Client: The target is a phage antirepressor KilAC domain-containing protein from Bacillales.

Target sequence: YSLSAAPSYMIDDPIKRAEQWIREYKEKQEAQTKALMLEQRVAEYEPKITYLDRILQSKGTVTITQIAKDYEMSGQALNQILHEERVQYKQNGQWLLYRKHHDKGYTKSETVDIRRRSGDPYVTMNTRWTQKGRLFIHEILKRRGIVPVMDREKKGVIA

Starting minibinder: MTEAENFDATVAFMGREFNKGVEEVKAAKSEDEGYKAIDKFREKVDAEITRKRDEGKLKGTANKLFMLLRKENGKLEDLLAALQ

Predicted starting complex, target first:
């Protein structure tokens, strides 16, 4: 970058002024073209947001039914897959983690006290999945070839 | 039978099924066969506790039996892991 040449408006000789103005115009046009090309290249390289990215940005916990919807399946179907993978089993109508997964921070269980018609106190568990649990489920489903809707490739124009 | 007698009978039933589960897990030829043996134990005991609860024979003690079942199921998981 050099500033040795005077701006065209400061040149008294009309021929030299015109020559400098043409040079300034070409330089401006080239810079504008380059800037447009760079803006296009940046837009083309913007990262696609994935389901994994969405999990990493999420806060709080979700139910198994909410996770299953992201894969177009029922909560029942997802629970069955997790059972087949020996992540969880069903006891007294409730899904519980096997011991090898129990203390890894995958779930939080909320105890809900309910009074039944018999008058006896009744305690039930409402299982919710943490961010870590959602990442674990995502890995399991990926190994089974099950892709969340968000990450599925759109049909191309391939005939 | 009283509630206490039903509770004790259910604990004894669970103990017998647990011993069968131990032998089946030991005899399993694969990890999958081991898990199936554990499932068989848990499902059979779960059904018995549920049946007695639904028949009113356990009153408020069924939850203690389900907690014990989870503990015993975990012991079979530990056995399977040690054999791998």
């Amino acid at each position: 970058y050099s500033l040795s040449a005077a701006p065209s408006y400061m040149i008294d000789d009309p021929i030299k002024r015109a020559e400098q103005w043409i040079r300034e115009y070409k330089e401006k046009q080239e810079a504008q073209t380059k800037a447009l090309m760079l803006e296009q290249r940046v837009a083309e390289y913007e990262p696609k947001i994935t389901y994994l990215d969405r999990i990493l940005q999420s806060k709080g916990t979700v139910t198994i039914t909410q996770i299953a919807k992201d894969y177009e399946m029922s909560g029942q179907a997802l629970n069955q897959i997790l059972h087949e993978e020996r992540v969880q089993y069903k006891q007294n109508g409730q899904w519980l983690l096997y011991r090898k997964h129990h203390d890894k921070g995958y779930t939080k269980s909320e105890t809900v006290d309910i009074r039944r018609r018999s008058g006896d106190p009744y305690v039930t568990m409402n299982t919710r999945w943490t961010q870590k649990g959602r990442l674990f489920i995502h890995e399991i489903l990926k190994r089974r070839g099950i892709v969340p809707v968000m990450d599925r490739e759109k049909k191309g124009v391939i005939a | 039978m009283t509630e206490a007698e039903n509770f004790d009978a259910t604990v004894a039933f669970m103990g017998r099924e647990f011993n069968k589960g131990v032998e089946e897990v030991k005899a399993a030829k694969s990890e999958d066969e081991g898990y199936k043996a554990i499932d068989k134990f848990r499902e059979k005991v779960d059904a018995e506790i549920t049946r007695k609860r639904d028949e009113g024979k356990l009153k408020g003690t069924a939850n203690k039996l389900f907690m014990l079942l989870r503990k015993e199921n975990g012991k079979l998981e530990d056995l399977l892991a040690a054999l791998q």

Consultant: Every structure and effect here is predicted, with no binding measurements involved.

Client: The first round changes the binder's leucine 69 to phenylalanine. In helix 3, the leucine rests against the target's Gln91. Does that favour or disfavour binding?

Consultant: It strongly disfavours predicted binding, so the starting design remains the incumbent. No reliable bound arrangement emerges; a rigid ring may be too bulky beside Gln91.

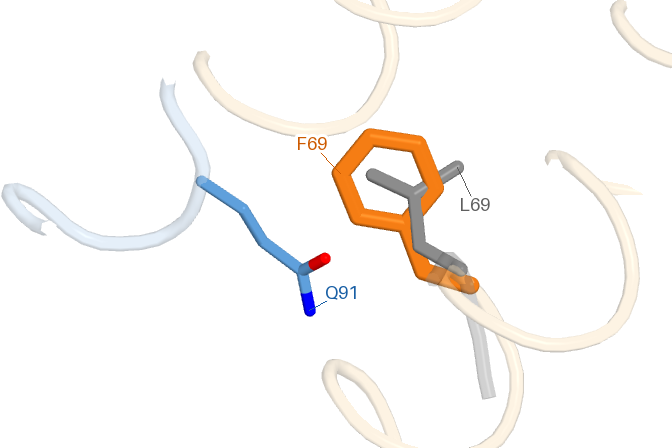
Leucine 69 to phenylalanine near Gln91, with the old side chain gray, the new one orange and target residues blue. Only one of the repeated predictions is pictured each time, with dashes for its possible hydrogen bonds; the text goes by what most predictions agree on, which may be fewer bonds.

Client: Do leucine 69 to methionine and glutamate 77 to proline together help or hurt? Glu77, also in helix 3, lies against the target's Tyr98 and Arg99 and hydrogen-bonds to the latter's backbone.

Consultant: They hurt badly in the prediction and are dropped. The binder's placement becomes uncertain. Proline cannot make that side-chain hydrogen bond and tends to bend helices, though methionine may contribute too.

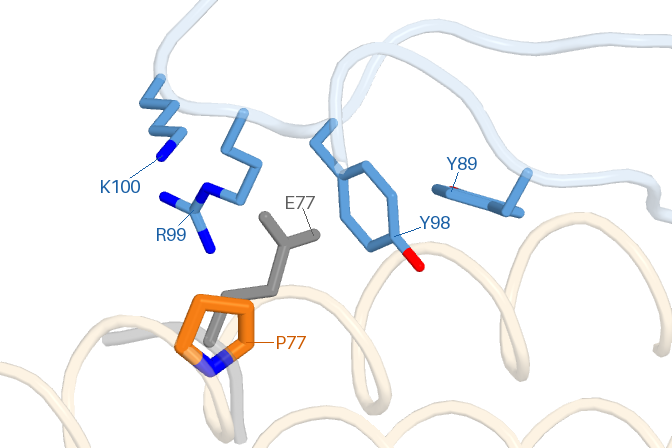
Glutamate 77 to proline, overlaid on the incumbent's pose, near the target's Tyr98 and Arg99.

Client: Is glutamate 77 to serine, alone, neutral for binding?

Consultant: No, it's predicted to be very detrimental, and glutamate stays. No convincing complex forms. Serine can hydrogen-bond, but is probably too short to reach the target's Arg99 backbone or cover Tyr98.

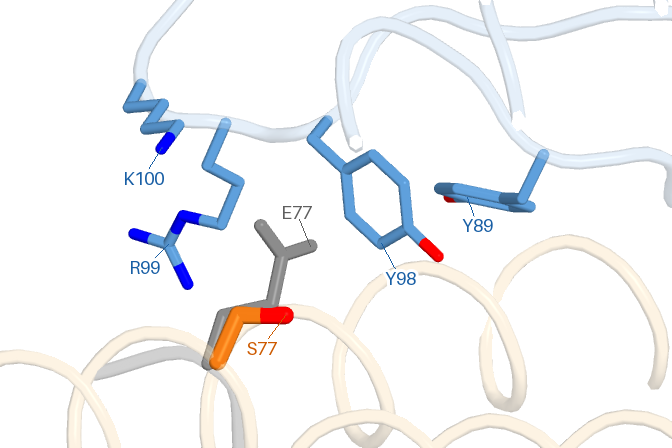
Glutamate 77 to serine, overlaid on the incumbent's pose, near the target's Tyr98 and Arg99.

Client: In helix 2, Arg42 leans on the target's Tyr89. Does arginine 42 to tyrosine favour binding?

Consultant: It heavily disfavours modelled binding and is discarded. The docking is unreliable, perhaps because a stiff ring cannot fit where a flexible chain does.

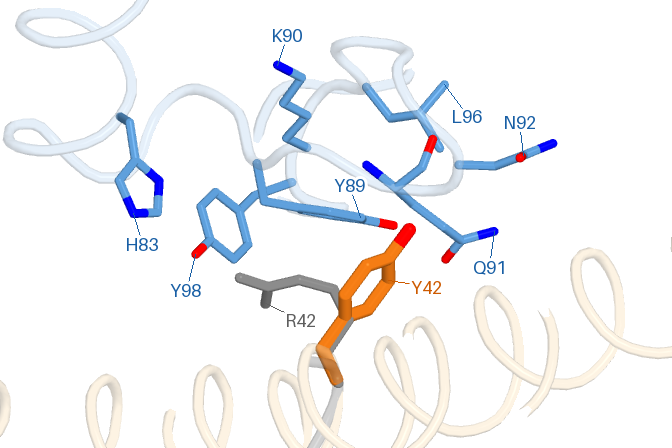
Arginine 42 to tyrosine, overlaid on the incumbent's pose, near the target's Tyr89, Lys90 and Gln91.

Client: Does glutamate 77 to aspartate, at that contact with the target's Tyr98 and Arg99, help or hurt?

Consultant: It's expected to hurt, plainly though less than serine, so the incumbent stands. The pose is again doubtful. Aspartate keeps the charge but is one carbon shorter, suggesting that reach matters as well.

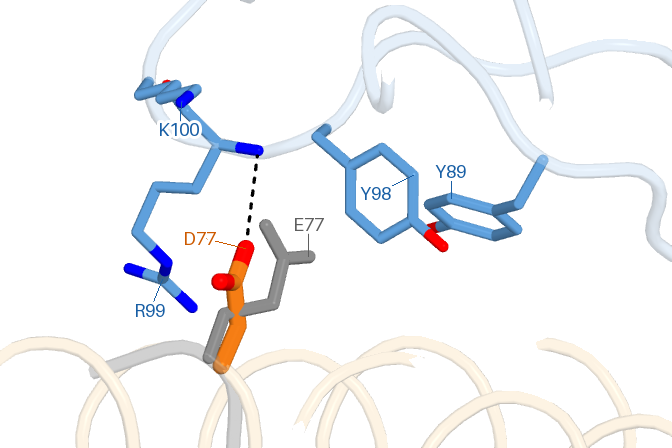
Glutamate 77 to aspartate near the target's Tyr98 and Arg99.

Client: Is arginine 53 to tyrosine, with leucine 69 to phenylalanine, neutral? Arg53 in helix 2 hydrogen-bonds to the target's Asn92, while Leu69 meets its Gln91.

Consultant: No, the pair is computed to be highly detrimental, lacks a dependable pose and is set aside. Phenylalanine does similar damage alone, so this says little about tyrosine.

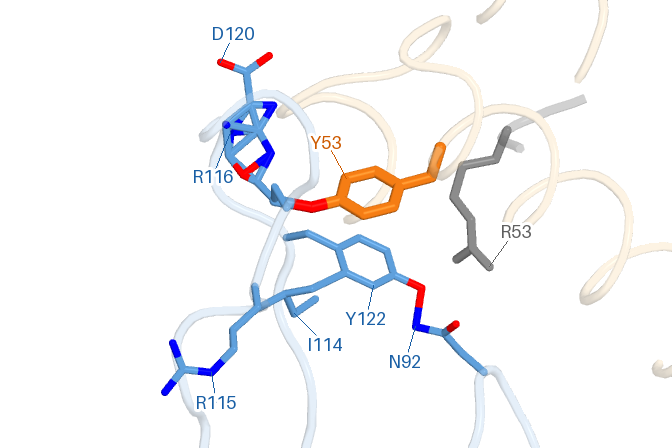
Arginine 53 to tyrosine near the target's Asn92 and Arg116.

Client: Asp39 in helix 2 forms a salt bridge with the target's Arg86 and a hydrogen bond with its Tyr98. How does aspartate 39 to glutamine affect binding?

Consultant: It sharply disfavours predicted binding, and aspartate stays. The binder finds no clear seat. A neutral amide cannot form the salt bridge, and its extra length may misplace the hydrogen bond.

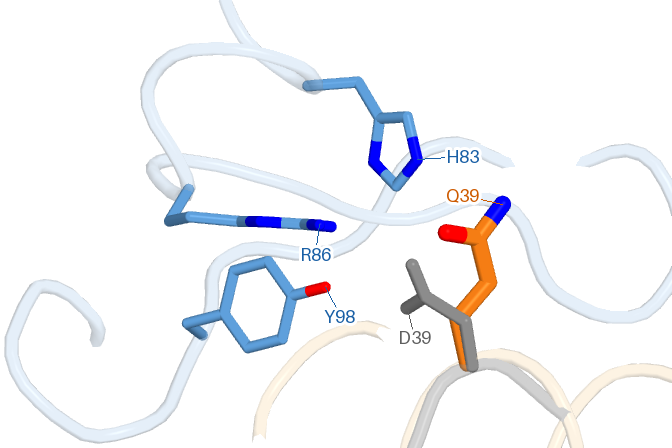
Aspartate 39 to glutamine, overlaid on the incumbent's pose, near the target's Arg86 and Tyr98.

Client: Does alanine 81 to glutamate help or hurt? This helix 3 alanine has no lasting contact with the target.

Consultant: Neither, by prediction, so it isn't kept. Glutamate makes no lasting contact either, presumably leaving its charge in solvent.

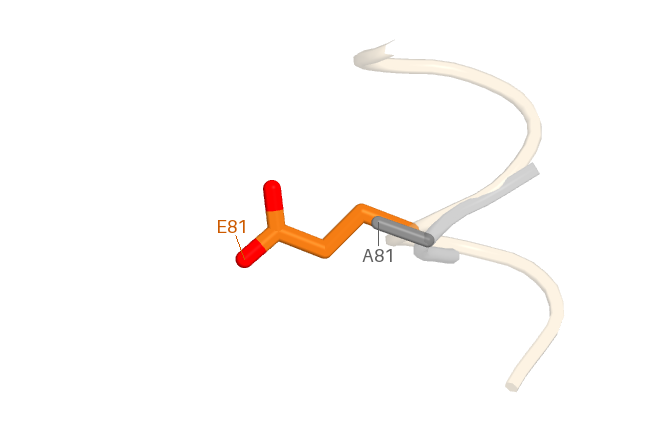
Alanine 81 to glutamate, with no target residue close enough to draw.

Client: Are arginine 42 to asparagine and leucine 69 to glutamate neutral together? The old residues touch the target's Tyr89 and Gln91, respectively.

Consultant: No, they're predicted to be beneficial, and this becomes the incumbent. Asn42 still meets Tyr89 and adds a hydrogen bond to the target's Lys90 backbone. Glu69 lies against Gln91 and hydrogen-bonds to it, while the binder's Asn73 now reaches Tyr89. Polar groups may suit the exposed edge of this strand, but neither change can be credited alone.

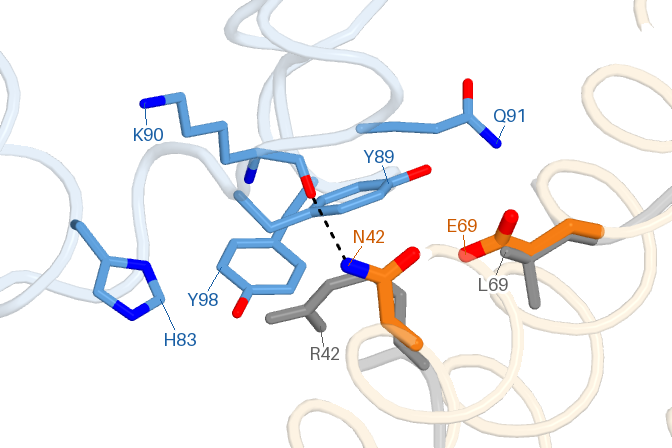
Arginine 42 to asparagine and leucine 69 to glutamate near the target's Tyr89, Lys90 and Gln91.

Client: Take that helix 3 contact with the target's Tyr89. Does asparagine 73 to glutamine favour or disfavour binding?

Consultant: It favours modelled binding and joins the incumbent. Gln73 touches the same tyrosine, so the contacts don't explain the gain; the extra carbon may let it sit more comfortably against the ring.

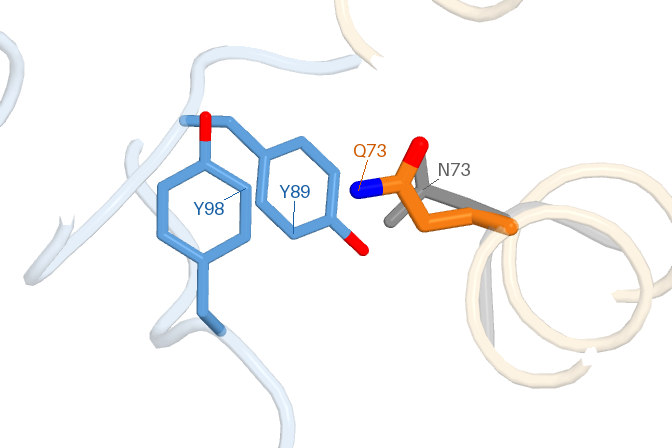
Asparagine 73 to glutamine near the target's Tyr89 and Tyr98.

Client: Do asparagine 42 to arginine and alanine 82 to glutamate help or hurt? Asn42 engages the target's Tyr89 and Lys90 backbone; Ala82, in helix 3, has no stable partner.

Consultant: Neither, as computed, and the incumbent holds. Arg42 makes both of asparagine's contacts, so that backbone bond isn't unique to asparagine. Glu82 finds no partner. The binder's Asp46 loses its contacts with the target's Gln91 and Asn92, with no evident net cost.

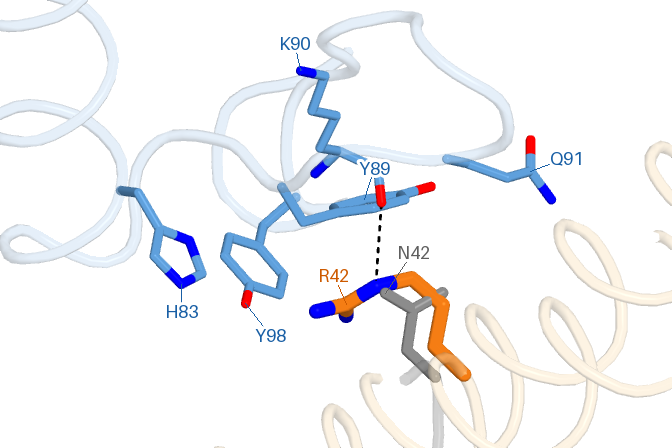
Asparagine 42 to arginine near the target's Tyr89, Lys90 and Gln91.

Client: Is aspartate 46 to tyrosine, plus arginine 53 to isoleucine, neutral? Asp46 in helix 2 touches the target's Gln91 and hydrogen-bonds to its Asn92 backbone. Arg53 also bonds to Asn92, but sits near the target's like-charged Arg116.

Consultant: No, it's predicted to be severely detrimental and is rejected. No trustworthy complex results. Replacing both polar partners of Asn92 probably outweighs any relief of repulsion, though the two effects can't be separated.

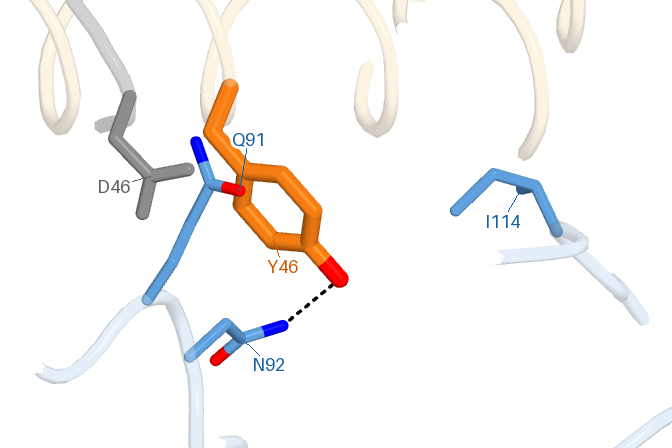
Aspartate 46 to tyrosine near the target's Gln91, Asn92 and Ile114.

Client: In helix 3, Arg70 rests on the target's Leu96, and Lys75 only grazes its Arg99. Do arginine 70 to leucine and lysine 75 to leucine favour binding?

Consultant: They strongly disfavour expected binding, and neither is retained. The pose is unresolved. Leucine might lack arginine's reach to Leu96, or losing two charges might disturb the helix surface.

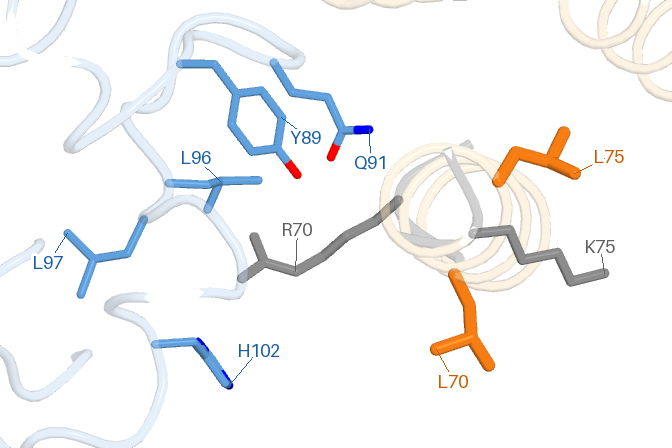
Arginine 70 to leucine and lysine 75 to leucine, overlaid on the incumbent's pose, near the target's Gln91 and Leu96.

Client: Does threonine 2 to serine help or hurt? Thr2 sits in the binder's opening loop, without steady target contact.

Consultant: Neither, in the prediction, so threonine stays. Serine is likewise unengaged, and the missing methyl group apparently matters little.

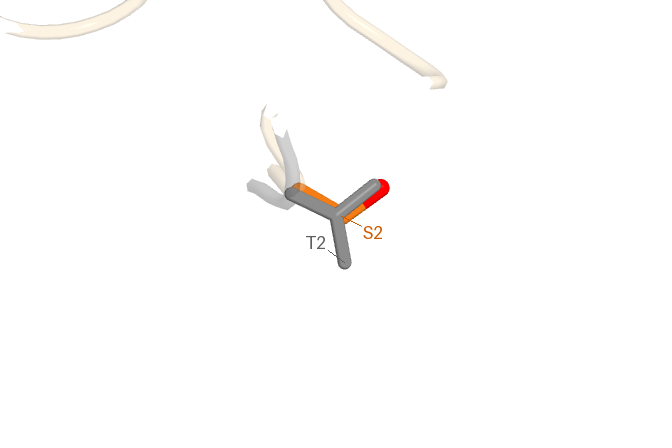
Threonine 2 to serine, with no target residue near enough to draw.

Client: Glu31 in helix 2 just brushes the target's Lys100. Is glutamate 31 to tyrosine neutral?

Consultant: No, it's modelled as very detrimental and is left behind. The binder has no well-defined placement. So faint a contact hardly explains this, but attraction to the target's positive Lys100 and Arg86 could matter over a distance.

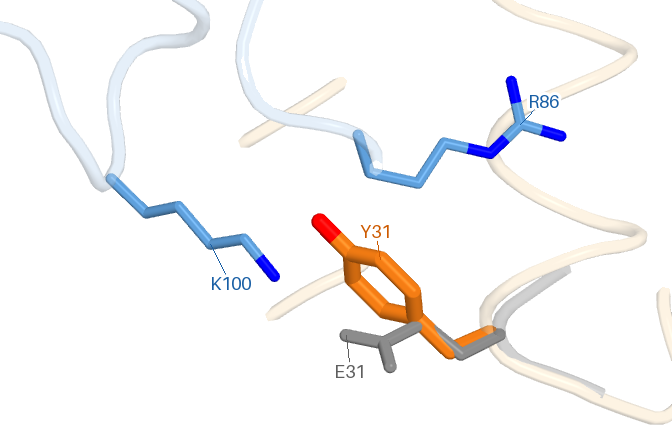
Glutamate 31 to tyrosine, overlaid on the incumbent's pose, near the target's Arg86 and Lys100.

Client: Do threonine 50 to serine and glutamate 69 to leucine favour or disfavour binding? Thr50 in helix 2 has no persistent target contact; Glu69 touches and hydrogen-bonds to the target's Gln91.

Consultant: They favour predicted binding, and both enter the incumbent. Ser50 remains out of contact, while Leu69 rests on Gln91. The binder's Asn42 gains a hydrogen bond to Gln91, and its Phe66 loses contact with that residue. The binder may simply settle differently around Gln91. Neither change is isolated, but glutamate's hydrogen bond looks dispensable.

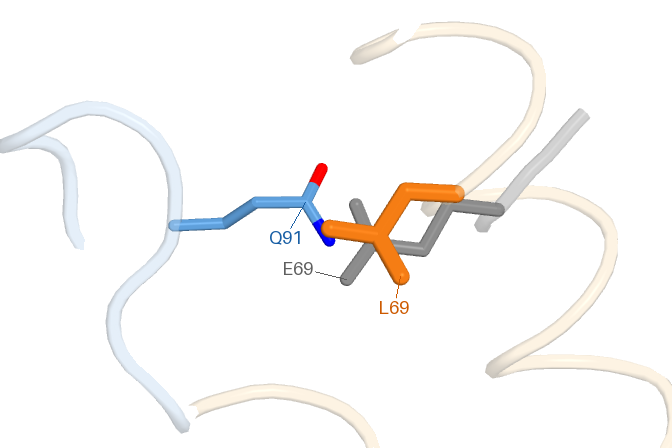
Glutamate 69 to leucine near the target's Gln91.

Client: Which design is best overall?

Consultant: That one, with a confidently modelled interface and far better predicted binding than the start. It carries arginine 42 to asparagine, threonine 50 to serine and asparagine 73 to glutamine, with Leu69 restored.

Final sequence: MTEAENFDATVAFMGREFNKGVEEVKAAKSEDEGYKAIDKFNEKVDAEISRKRDEGKLKGTANKLFMLLRKEQGKLEDLLAALQ

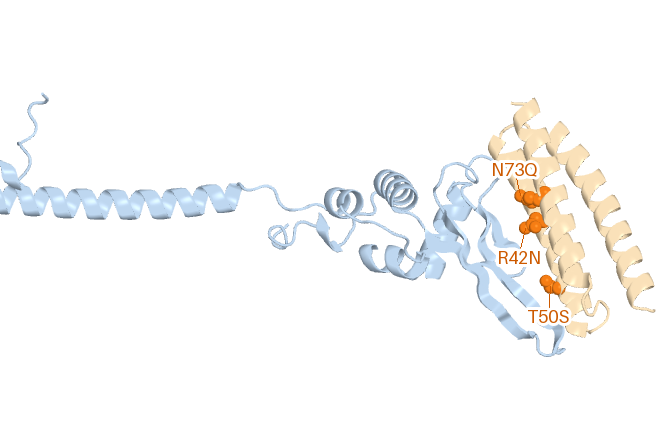
The whole final complex, target pale blue and binder pale orange, with side chains that differ from the start as orange spheres.

Client: What does this target want from a binder?

Consultant: The predictions favour acids facing its positive loops: binder Glu31 with target Lys100, Asp32 and Asp39 with Arg86, and Asp78 with Arg99. Binder Glu77 seems to need its full length to reach Tyr98 and the Arg99 backbone, while Tyr35 covers Arg86 and Tyr98.

Along the target's stretch from Tyr89 to Asn92, they favour hydrogen-bonding side chains at binder positions 42, 46 and 53, glutamine at 73, and leucine at 69, where glutamate is also tolerated. Binder Phe66, Arg70 and Asn63 add packing against the target's Asn92, Leu96 and Tyr122, respectively.

They argue against aromatic rings at binder positions 31, 42 and 69, shortening Glu77, swapping Asp39 for a neutral amide, and paired hydrophobic replacements at 46 and 53 or at 70 and 75.